A methionine lies in a loop of the target, a TonB C-terminal domain-containing protein from Streptomycetaceae, at a site it shares with a polar strand and an alanine-rich helix. A nanobody was modeled against this site and mutated, each mutant being built on the current lead and compared with it. All structures and binding effects here were computed, and none was tested experimentally.

Target sequence: MATYQPGVYAFAIVVSDPQRKVRPLEMRSNVTVDRPMTDQEIAQAIVTAAASDFPNEPVLHLRRPSYKLQLRRRH

Starting nanobody: QVQLVESGGGLVQTGDSLRLSCAASGRNSVGFSQGWFRQAPGKERELVAAINLVDKSTYYADFAKGRFTISRDNAKNMLYLRMSSLKPEDTAVYYCAASQRIGSFTKEEDYDYWGQGTQVTVSS

Predicted starting complex, target first:
Amino acid sequence: MATYQPGVYAFAIVVSDPQRKVRPLEMRSNVTVDRPMTDQEIAQAIVTAAASDFPNEPVLHLRRPSYKLQLRRRH
Amino acid sequence: QVQLVESGGGLVQTGDSLRLSCAASGRNSVGFSQGWFRQAPGKERELVAAINLVDKSTYYADFAKGRFTISRDNAKNMLYLRMSSLKPEDTAVYYCAASQRIGSFTKEEDYDYWGQGTQVTVSS
Repeated sequence: MATYQPGVYAFAIVVSDPQRKVRPLEMRSNVTVDRPMTDQEIAQAIVTAAASDFPNEPVLHLRRPSYKLQLRRRH
Repeated sequence: QVQLVESGGGLVQTGDSLRLSCAASGRNSVGFSQGWFRQAPGKERELVAAINLVDKSTYYADFAKGRFTISRDNAKNMLYLRMSSLKPEDTAVYYCAASQRIGSFTKEEDYDYWGQGTQVTVSS
């Protein structure tokens, strides 16, 4: 479990259904992190926020989605 | 890129209610917080209300408490500000804003995307 320090990051995330009932979703954007956060915390924040922005993507509304998150520090 | 478009402004009388709307769109539009700011002529832009989309907490400026309500319709990706008991001092351009910051969401510098604003004018 990685911990990321405060900063601006580019992210790429794939959110998937472990039961393969709905299609996965890939998202790419930036995130500013204000405090040390784990990759799990950041991924959960992305998924939670994205459900508001993409209401018609069923994978974002799963109770327990899986994810693969990549972060790159920007400067 | 996120695009934010406000609507619902206009001329109203003291004591009236008004609901502002903000439509958000764009491919890279993951926002972690959204808010309403306002700017009266000759004054600095100030926070009115904000919502953190991660933990659903809200913040209201002192002048807005009890009179204004921020809310979302997630199905439509719409942000709202319901304003009641309007006063002439509420006259301002109202801006919708969105933030890519997970943490702080109550300061102007926390916000990365801004709409063009909608005028609210409250007559006596």

Numbering runs sequentially along each chain, without an antibody scheme. In the starting model, the nanobody's CDR1 loop met the target's helix and strand, while CDR3 ran along the strand toward Asp34 and Met37. CDR2 and a few framework residues also touched the helix.

## Mutant 1: G26E

With G26E, the nanobody's predicted affinity was preserved. Gly26 in CDR1 had only grazed the target's Phe54, and glutamate found no lasting partner, so little was apparently at stake. The starting design remained the current lead.

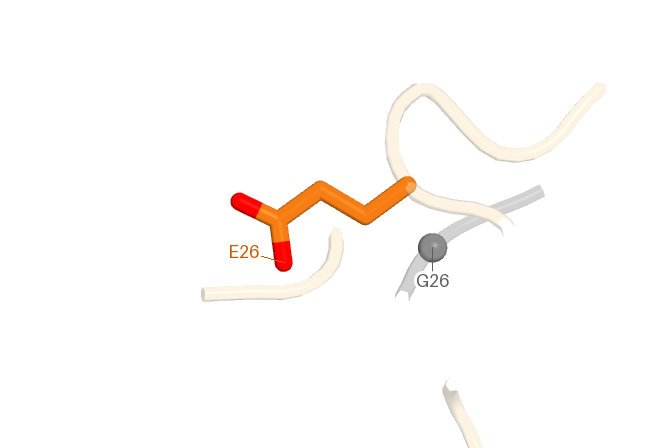
G26E, with no target residue near enough to draw; close-ups show old side chains in gray, new ones in orange and target residues in blue. The close-ups each come from a single predicted structure, whose polar contacts are dashed; a bond that most other predictions lack is treated as absent in the text.

## Mutant 2: R101Q+I102V

The R101Q+I102V variant lost a great deal of predicted affinity. In CDR3, Arg101 had formed a salt bridge with the target's Asp34, while Ile102 nestled against the target's Val31, Met37 and Ala45. Removing a charge and trimming a hydrophobic side chain left no reliable binding pose, and this pair alone could not show which mattered more.

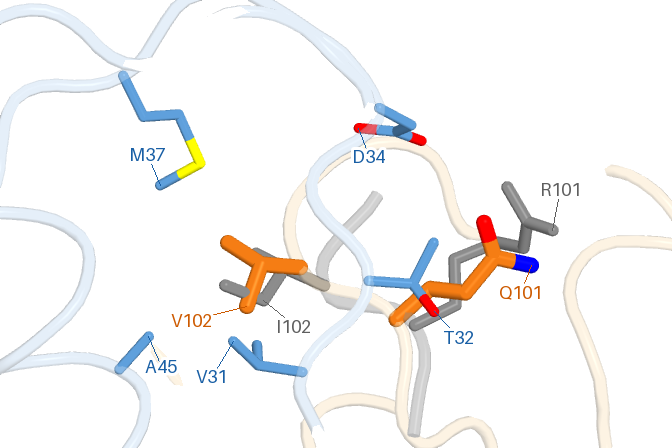
R101Q+I102V beside the target's Val31, Thr32, Asp34, Met37 and Ala45.

## Mutant 3: I102R

After I102R, affinity was expected to fall sharply. Ile102 had combined hydrophobic packing with a backbone hydrogen bond to the target's Thr32, but the arginine mutant could not be placed with confidence. A long, charged side chain probably suited that greasy patch poorly.

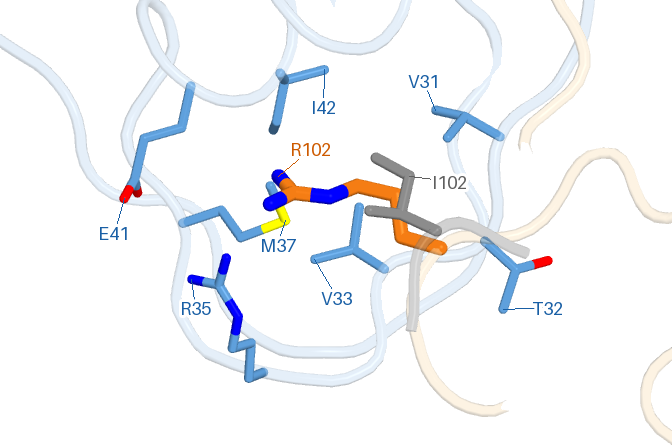
I102R laid onto the earlier pose, near the target's Val31, Val33, Met37 and Ile42.

## Mutant 4: F32Y

For modeled binding, F32Y was very harmful. Phe32 in CDR1 had sat in a pocket formed by the target's Val31, Ala45, Ile46 and Ala49, and with tyrosine the pose became uncertain. The added hydroxyl may have been awkward to accommodate among those nonpolar side chains.

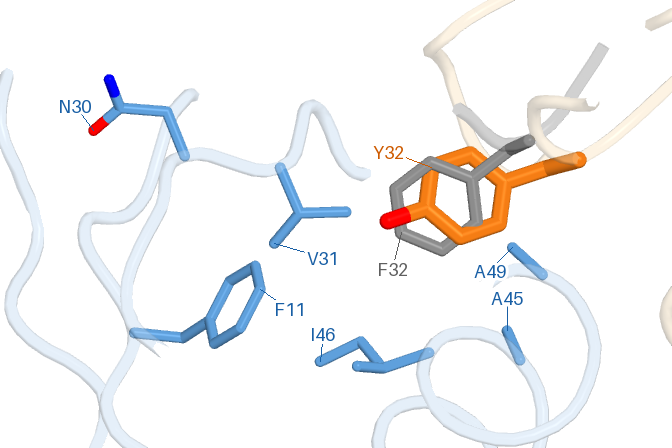
F32Y among the target's Phe11, Asn30, Val31, Ala45, Ile46 and Ala49.

## Mutant 5: N28R+S33A

The binding outlook for N28R+S33A was likely positive, and this mutant became the current lead. In CDR1, Asn28 had brushed the target's Arg28 and Ser29; the new arginine brushed the target's Arg28 and Phe54. Position 33 made no persistent contact before or after. These contacts did not explain the gain, and neither mutation could claim it alone.

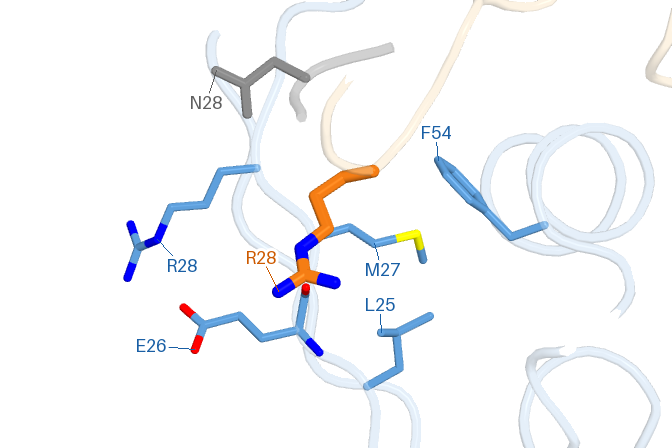
N28R near the target's Met27, Arg28 and Phe54, with the old nanobody laid onto the new pose.

## Mutant 6: F32L+I102E

With F32L+I102E, predicted affinity plunged, and no dependable pose emerged. The nanobody lost the aromatic ring that had rested against the target's Ile46 and Ala49, and gained a carboxylate where Ile102 had met Met37. Disturbing both hydrophobic contacts was a plausible cause, though their shares could not be separated.

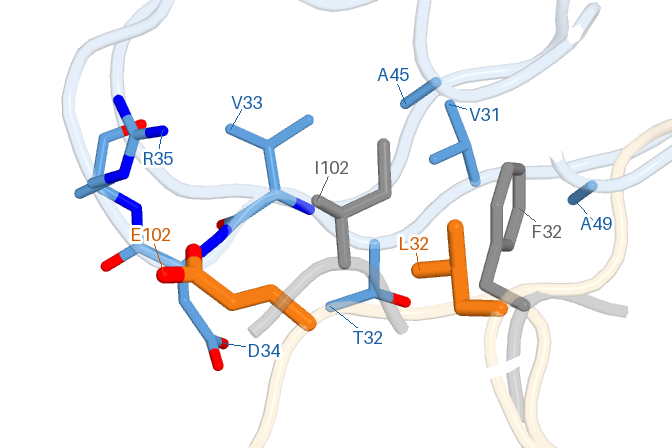
F32L+I102E laid onto the earlier pose, near the target's Val31, Asp34, Ala45 and Ala49.

## Mutant 7: G31V

The G31V variant gained predicted affinity and became the current lead, keeping N28R+S33A. The backbone of Gly31 had hydrogen-bonded to the target's Asp53, whereas valine only skimmed Ala49 and Asp53. Next door, the nanobody's Val30 gained a backbone hydrogen bond to the target's Ser29. Valine allows fewer backbone shapes than glycine, so it may have steadied CDR1 in a useful conformation.

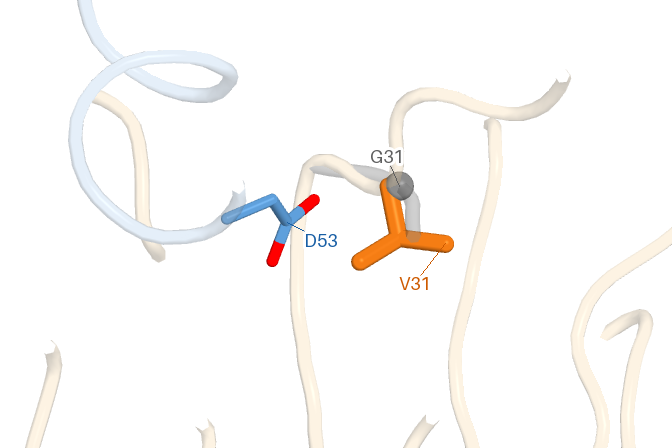
G31V beside the target's Asp53.

## Mutant 8: F32D

F32D was expected to cut affinity severely. The ring's contacts with the target's Val31, Ala45, Ile46 and Ala49 gave way to an unresolved pose. Aspartate is short and charged, so it probably left the pocket underfilled while being costly to strip of water.

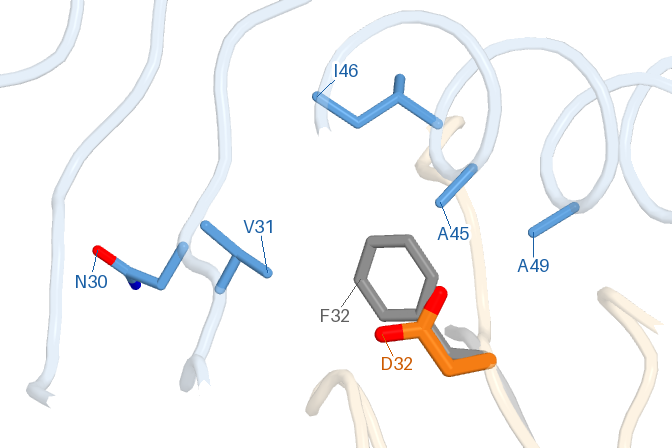
F32D laid onto the earlier pose, near the target's Val31, Ala45, Ile46 and Ala49.

## Mutant 9: F32Y+R101Q

For predicted binding, F32Y+R101Q was harmful, although a pose held this time. Tyr32 stayed in the pocket and hydrogen-bonded to the backbone of the target's Asn30, but no longer pressed against Ala45. Gln101 kept the target's Thr32 but lost the Asp34 salt bridge, and the nanobody's Gln100 lost its packing against Asn30. The new hydrogen bond apparently did not repay those losses.

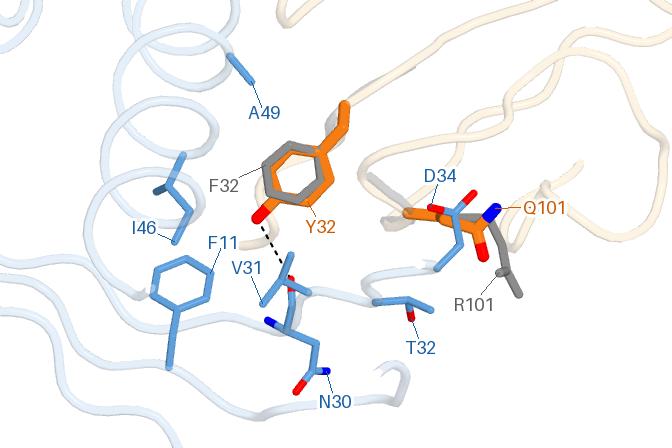
F32Y+R101Q with the target's Asn30, Val31, Thr32, Asp34, Ile46 and Ala49.

## Mutant 10: L53F

The binding outlook for L53F was likely neutral. Leu53 in CDR2 had leaned on the target's Ala49, and phenylalanine kept that contact while reaching Ser52. There seemed to be room for a ring along the helix but little reward for it, and leucine stayed.

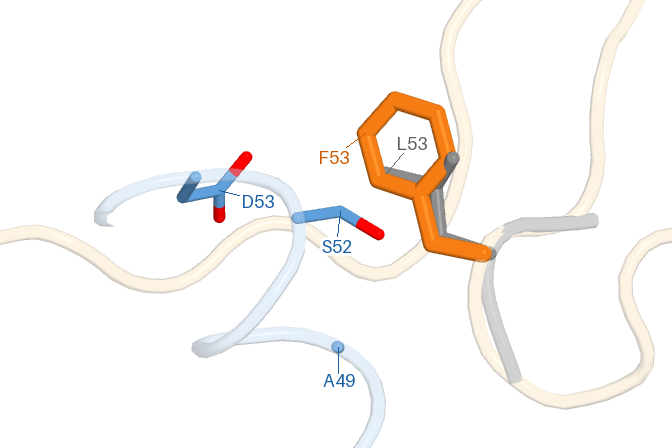
L53F against the target's Ala49, Ser52 and Asp53.

## Mutant 11: S29D+L53P

With S29D+L53P, modeled affinity slipped. The nanobody's Ser29 had made only glancing contacts, while aspartate hydrogen-bonded to the target's Ser29. Pro53 still met Ala49, as leucine had. The nanobody's Arg27 even gained a salt bridge to the target's Asp53, and its Arg72 a hydrogen bond to Ser52. The contacts therefore did not account for the decline; backbone strain from proline was one possibility.

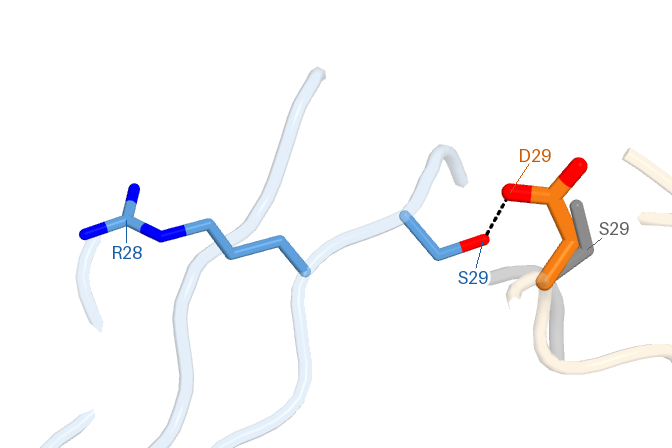
S29D beside the target's Arg28 and Ser29.

## Mutant 12: R27K+K56P

The R27K+K56P variant kept its predicted affinity, and the current lead stood. Neither arginine nor lysine at CDR1 position 27 held on to the target. In CDR2, proline gave up only the faint touch of Lys56 on the target's Thr48. Both positions looked peripheral.

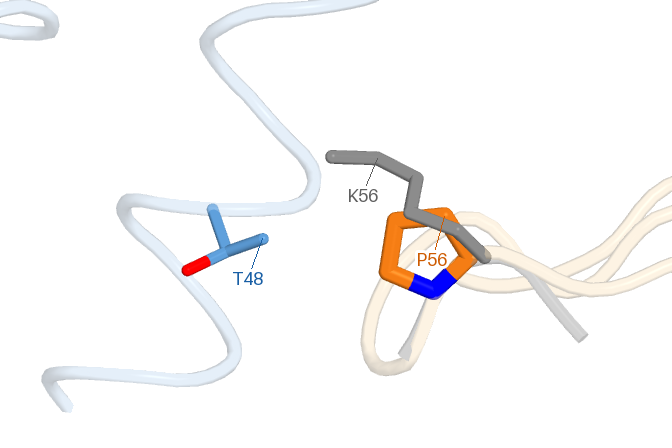
K56P near the target's Thr48.

## Mutant 13: I102V

After I102V, affinity was expected to stay put, so isoleucine was retained. Valine lost contact with the target's Val31 and the backbone bond to Asp34, but kept Met37, Ala45 and the backbone bond to Thr32. A smaller branched hydrophobe seemed sufficient. That cast suspicion on R101Q in the second mutant, although the nanobody had changed since then.

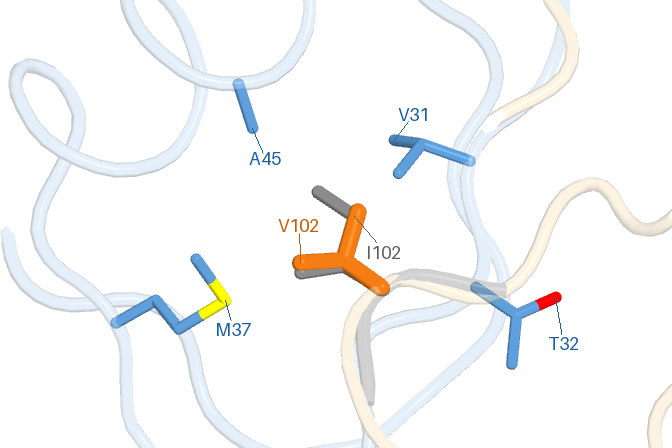
I102V with the target's Val31, Thr32, Met37 and Ala45.

## Mutant 14: R27I+V30A

For computed binding, R27I+V30A was detrimental. Position 27 stayed out of lasting contact either way. Val30, however, had rested against the target's Phe11 and Ala50 and hydrogen-bonded through its backbone to Ser29, whereas alanine merely grazed Asp53. Shrinking Val30 was the likelier cause, though it was not tried alone.

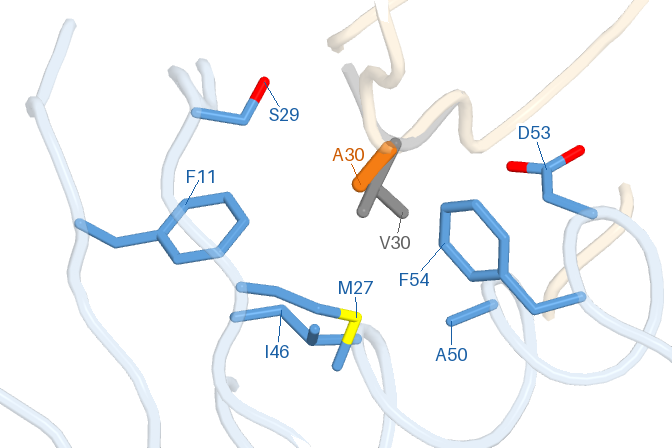
V30A near the target's Phe11, Ser29, Ala50 and Asp53.

## Mutant 15: F32L

The binding outlook for F32L was likely negative. Leucine faced the same target residues as phenylalanine, Val31, Ala45, Ile46 and Ala49, but touched them only lightly. A new contact between the nanobody's Ile102 and the target's Ile42 did not make up the difference. The pocket seemed to need the ring's size and shape as well as its hydrophobicity.

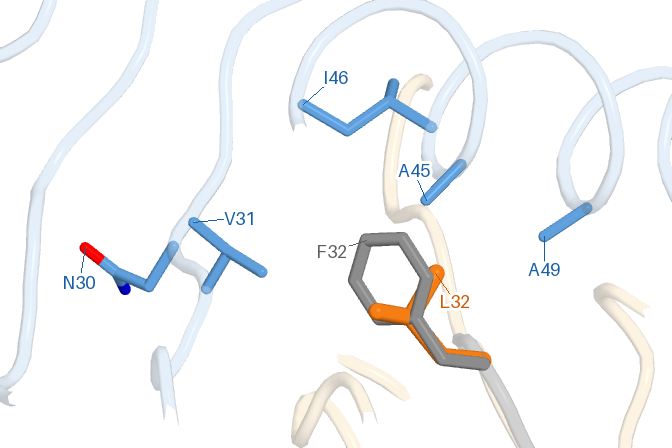
F32L among the target's Val31, Ala45, Ile46 and Ala49.

## Mutant 16: K56D+R101F

With K56D+R101F, predicted affinity dropped steeply. Asp56 shed a marginal contact with the target's Thr48. Phe101 still lay against Thr32 but could not replace arginine's salt bridge to Asp34, and the neighboring Ile102 lost both its backbone bond to Asp34 and its packing against Ala45. Losing Arg101 probably loosened CDR3, though the charge reversal at position 56 may have contributed.

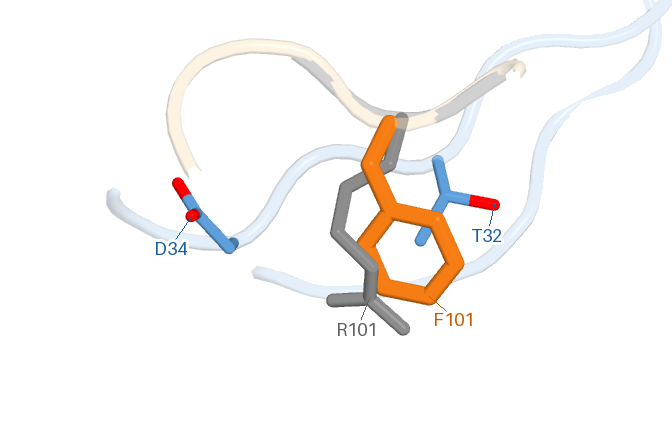
R101F beside the target's Thr32 and Asp34.

## Mutant 17: G103L

The G103L variant held its modeled affinity and was not carried forward. Gly103 in CDR3 had skimmed the target's Asp34; leucine lay against Asp34 and Arg35 and made a backbone hydrogen bond to Asp34. Meanwhile the nanobody's Ile102 picked up the target's Ile42 but lost its own backbone bond to Asp34. The gains and losses appeared to cancel.

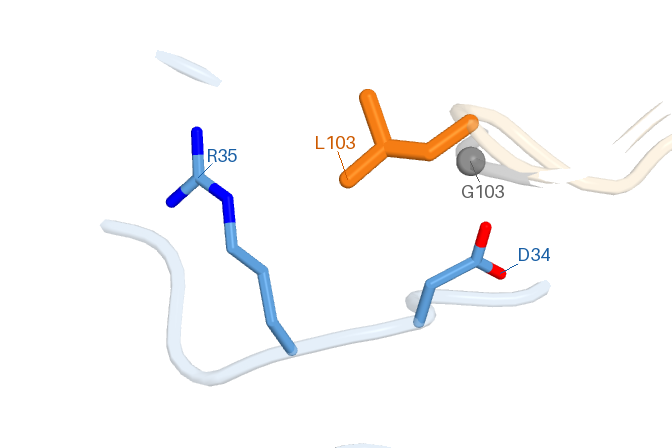
G103L against the target's Asp34 and Arg35.

## Mutant 18: Q100L

Q100L was expected to leave affinity about level, and glutamine stayed. Leucine gave up this CDR3 position's hydrogen bond to the target's Ser29 and its packing against Asn30, while the nanobody's Val30 also let go of Ser29. The backbone bond to the target's Thr32 survived, suggesting that main-chain pairing mattered more here than the side chain.

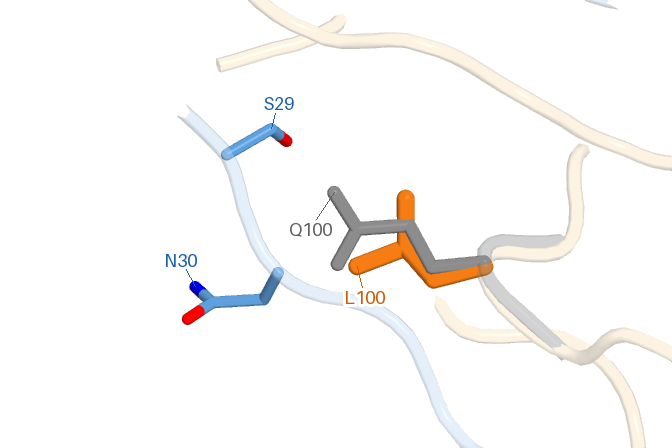
Q100L near the target's Ser29 and Asn30.

## Mutant 19: R27K

For predicted binding, R27K was inconsequential, and the current lead was unchanged. The swap kept a positive charge in CDR1, and neither side chain engaged the target consistently.

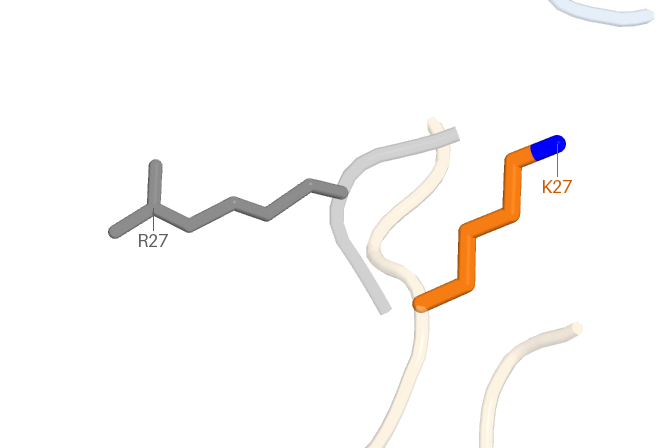
R27K, with the old nanobody laid onto the new pose and no target residue near enough to draw.

## What the predictions favored

The best design overall carried N28R+G31V+S33A. It was predicted to bind far better than the starting nanobody, with a confidently modeled interface.

Final nanobody: QVQLVESGGGLVQTGDSLRLSCAASGRRSVVFAQGWFRQAPGKERELVAAINLVDKSTYYADFAKGRFTISRDNAKNMLYLRMSSLKPEDTAVYYCAASQRIGSFTKEEDYDYWGQGTQVTVSS

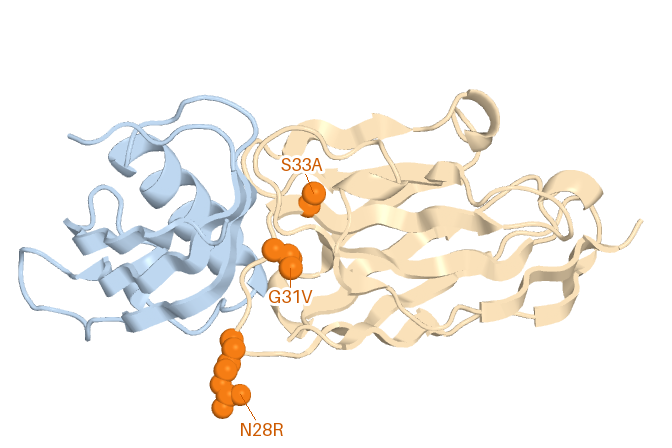
The final complex, with the target in pale blue, the nanobody in pale orange and side chains that differ from the start as orange spheres.

The improvements all came in CDR1, at positions with little or no side-chain contact, and may have worked by shaping the loop. Extra contacts at the margins, as with L53F and G103L, brought no predicted gain.

For the core, the predictions favored phenylalanine at nanobody position 32, filling the target's Val31, Ala45, Ile46 and Ala49 pocket, and isoleucine or valine at 102, against Met37 and Ala45. They also supported backbone pairing between CDR3 and the target's Thr32. On the evidence of paired mutations, they favored Arg101 for its salt bridge to Asp34 and Val30 for its fit against Phe11 and Ala50. The changes they argued against were a charge at 32 or 102, tyrosine or leucine in place of Phe32, and the loss of Arg101.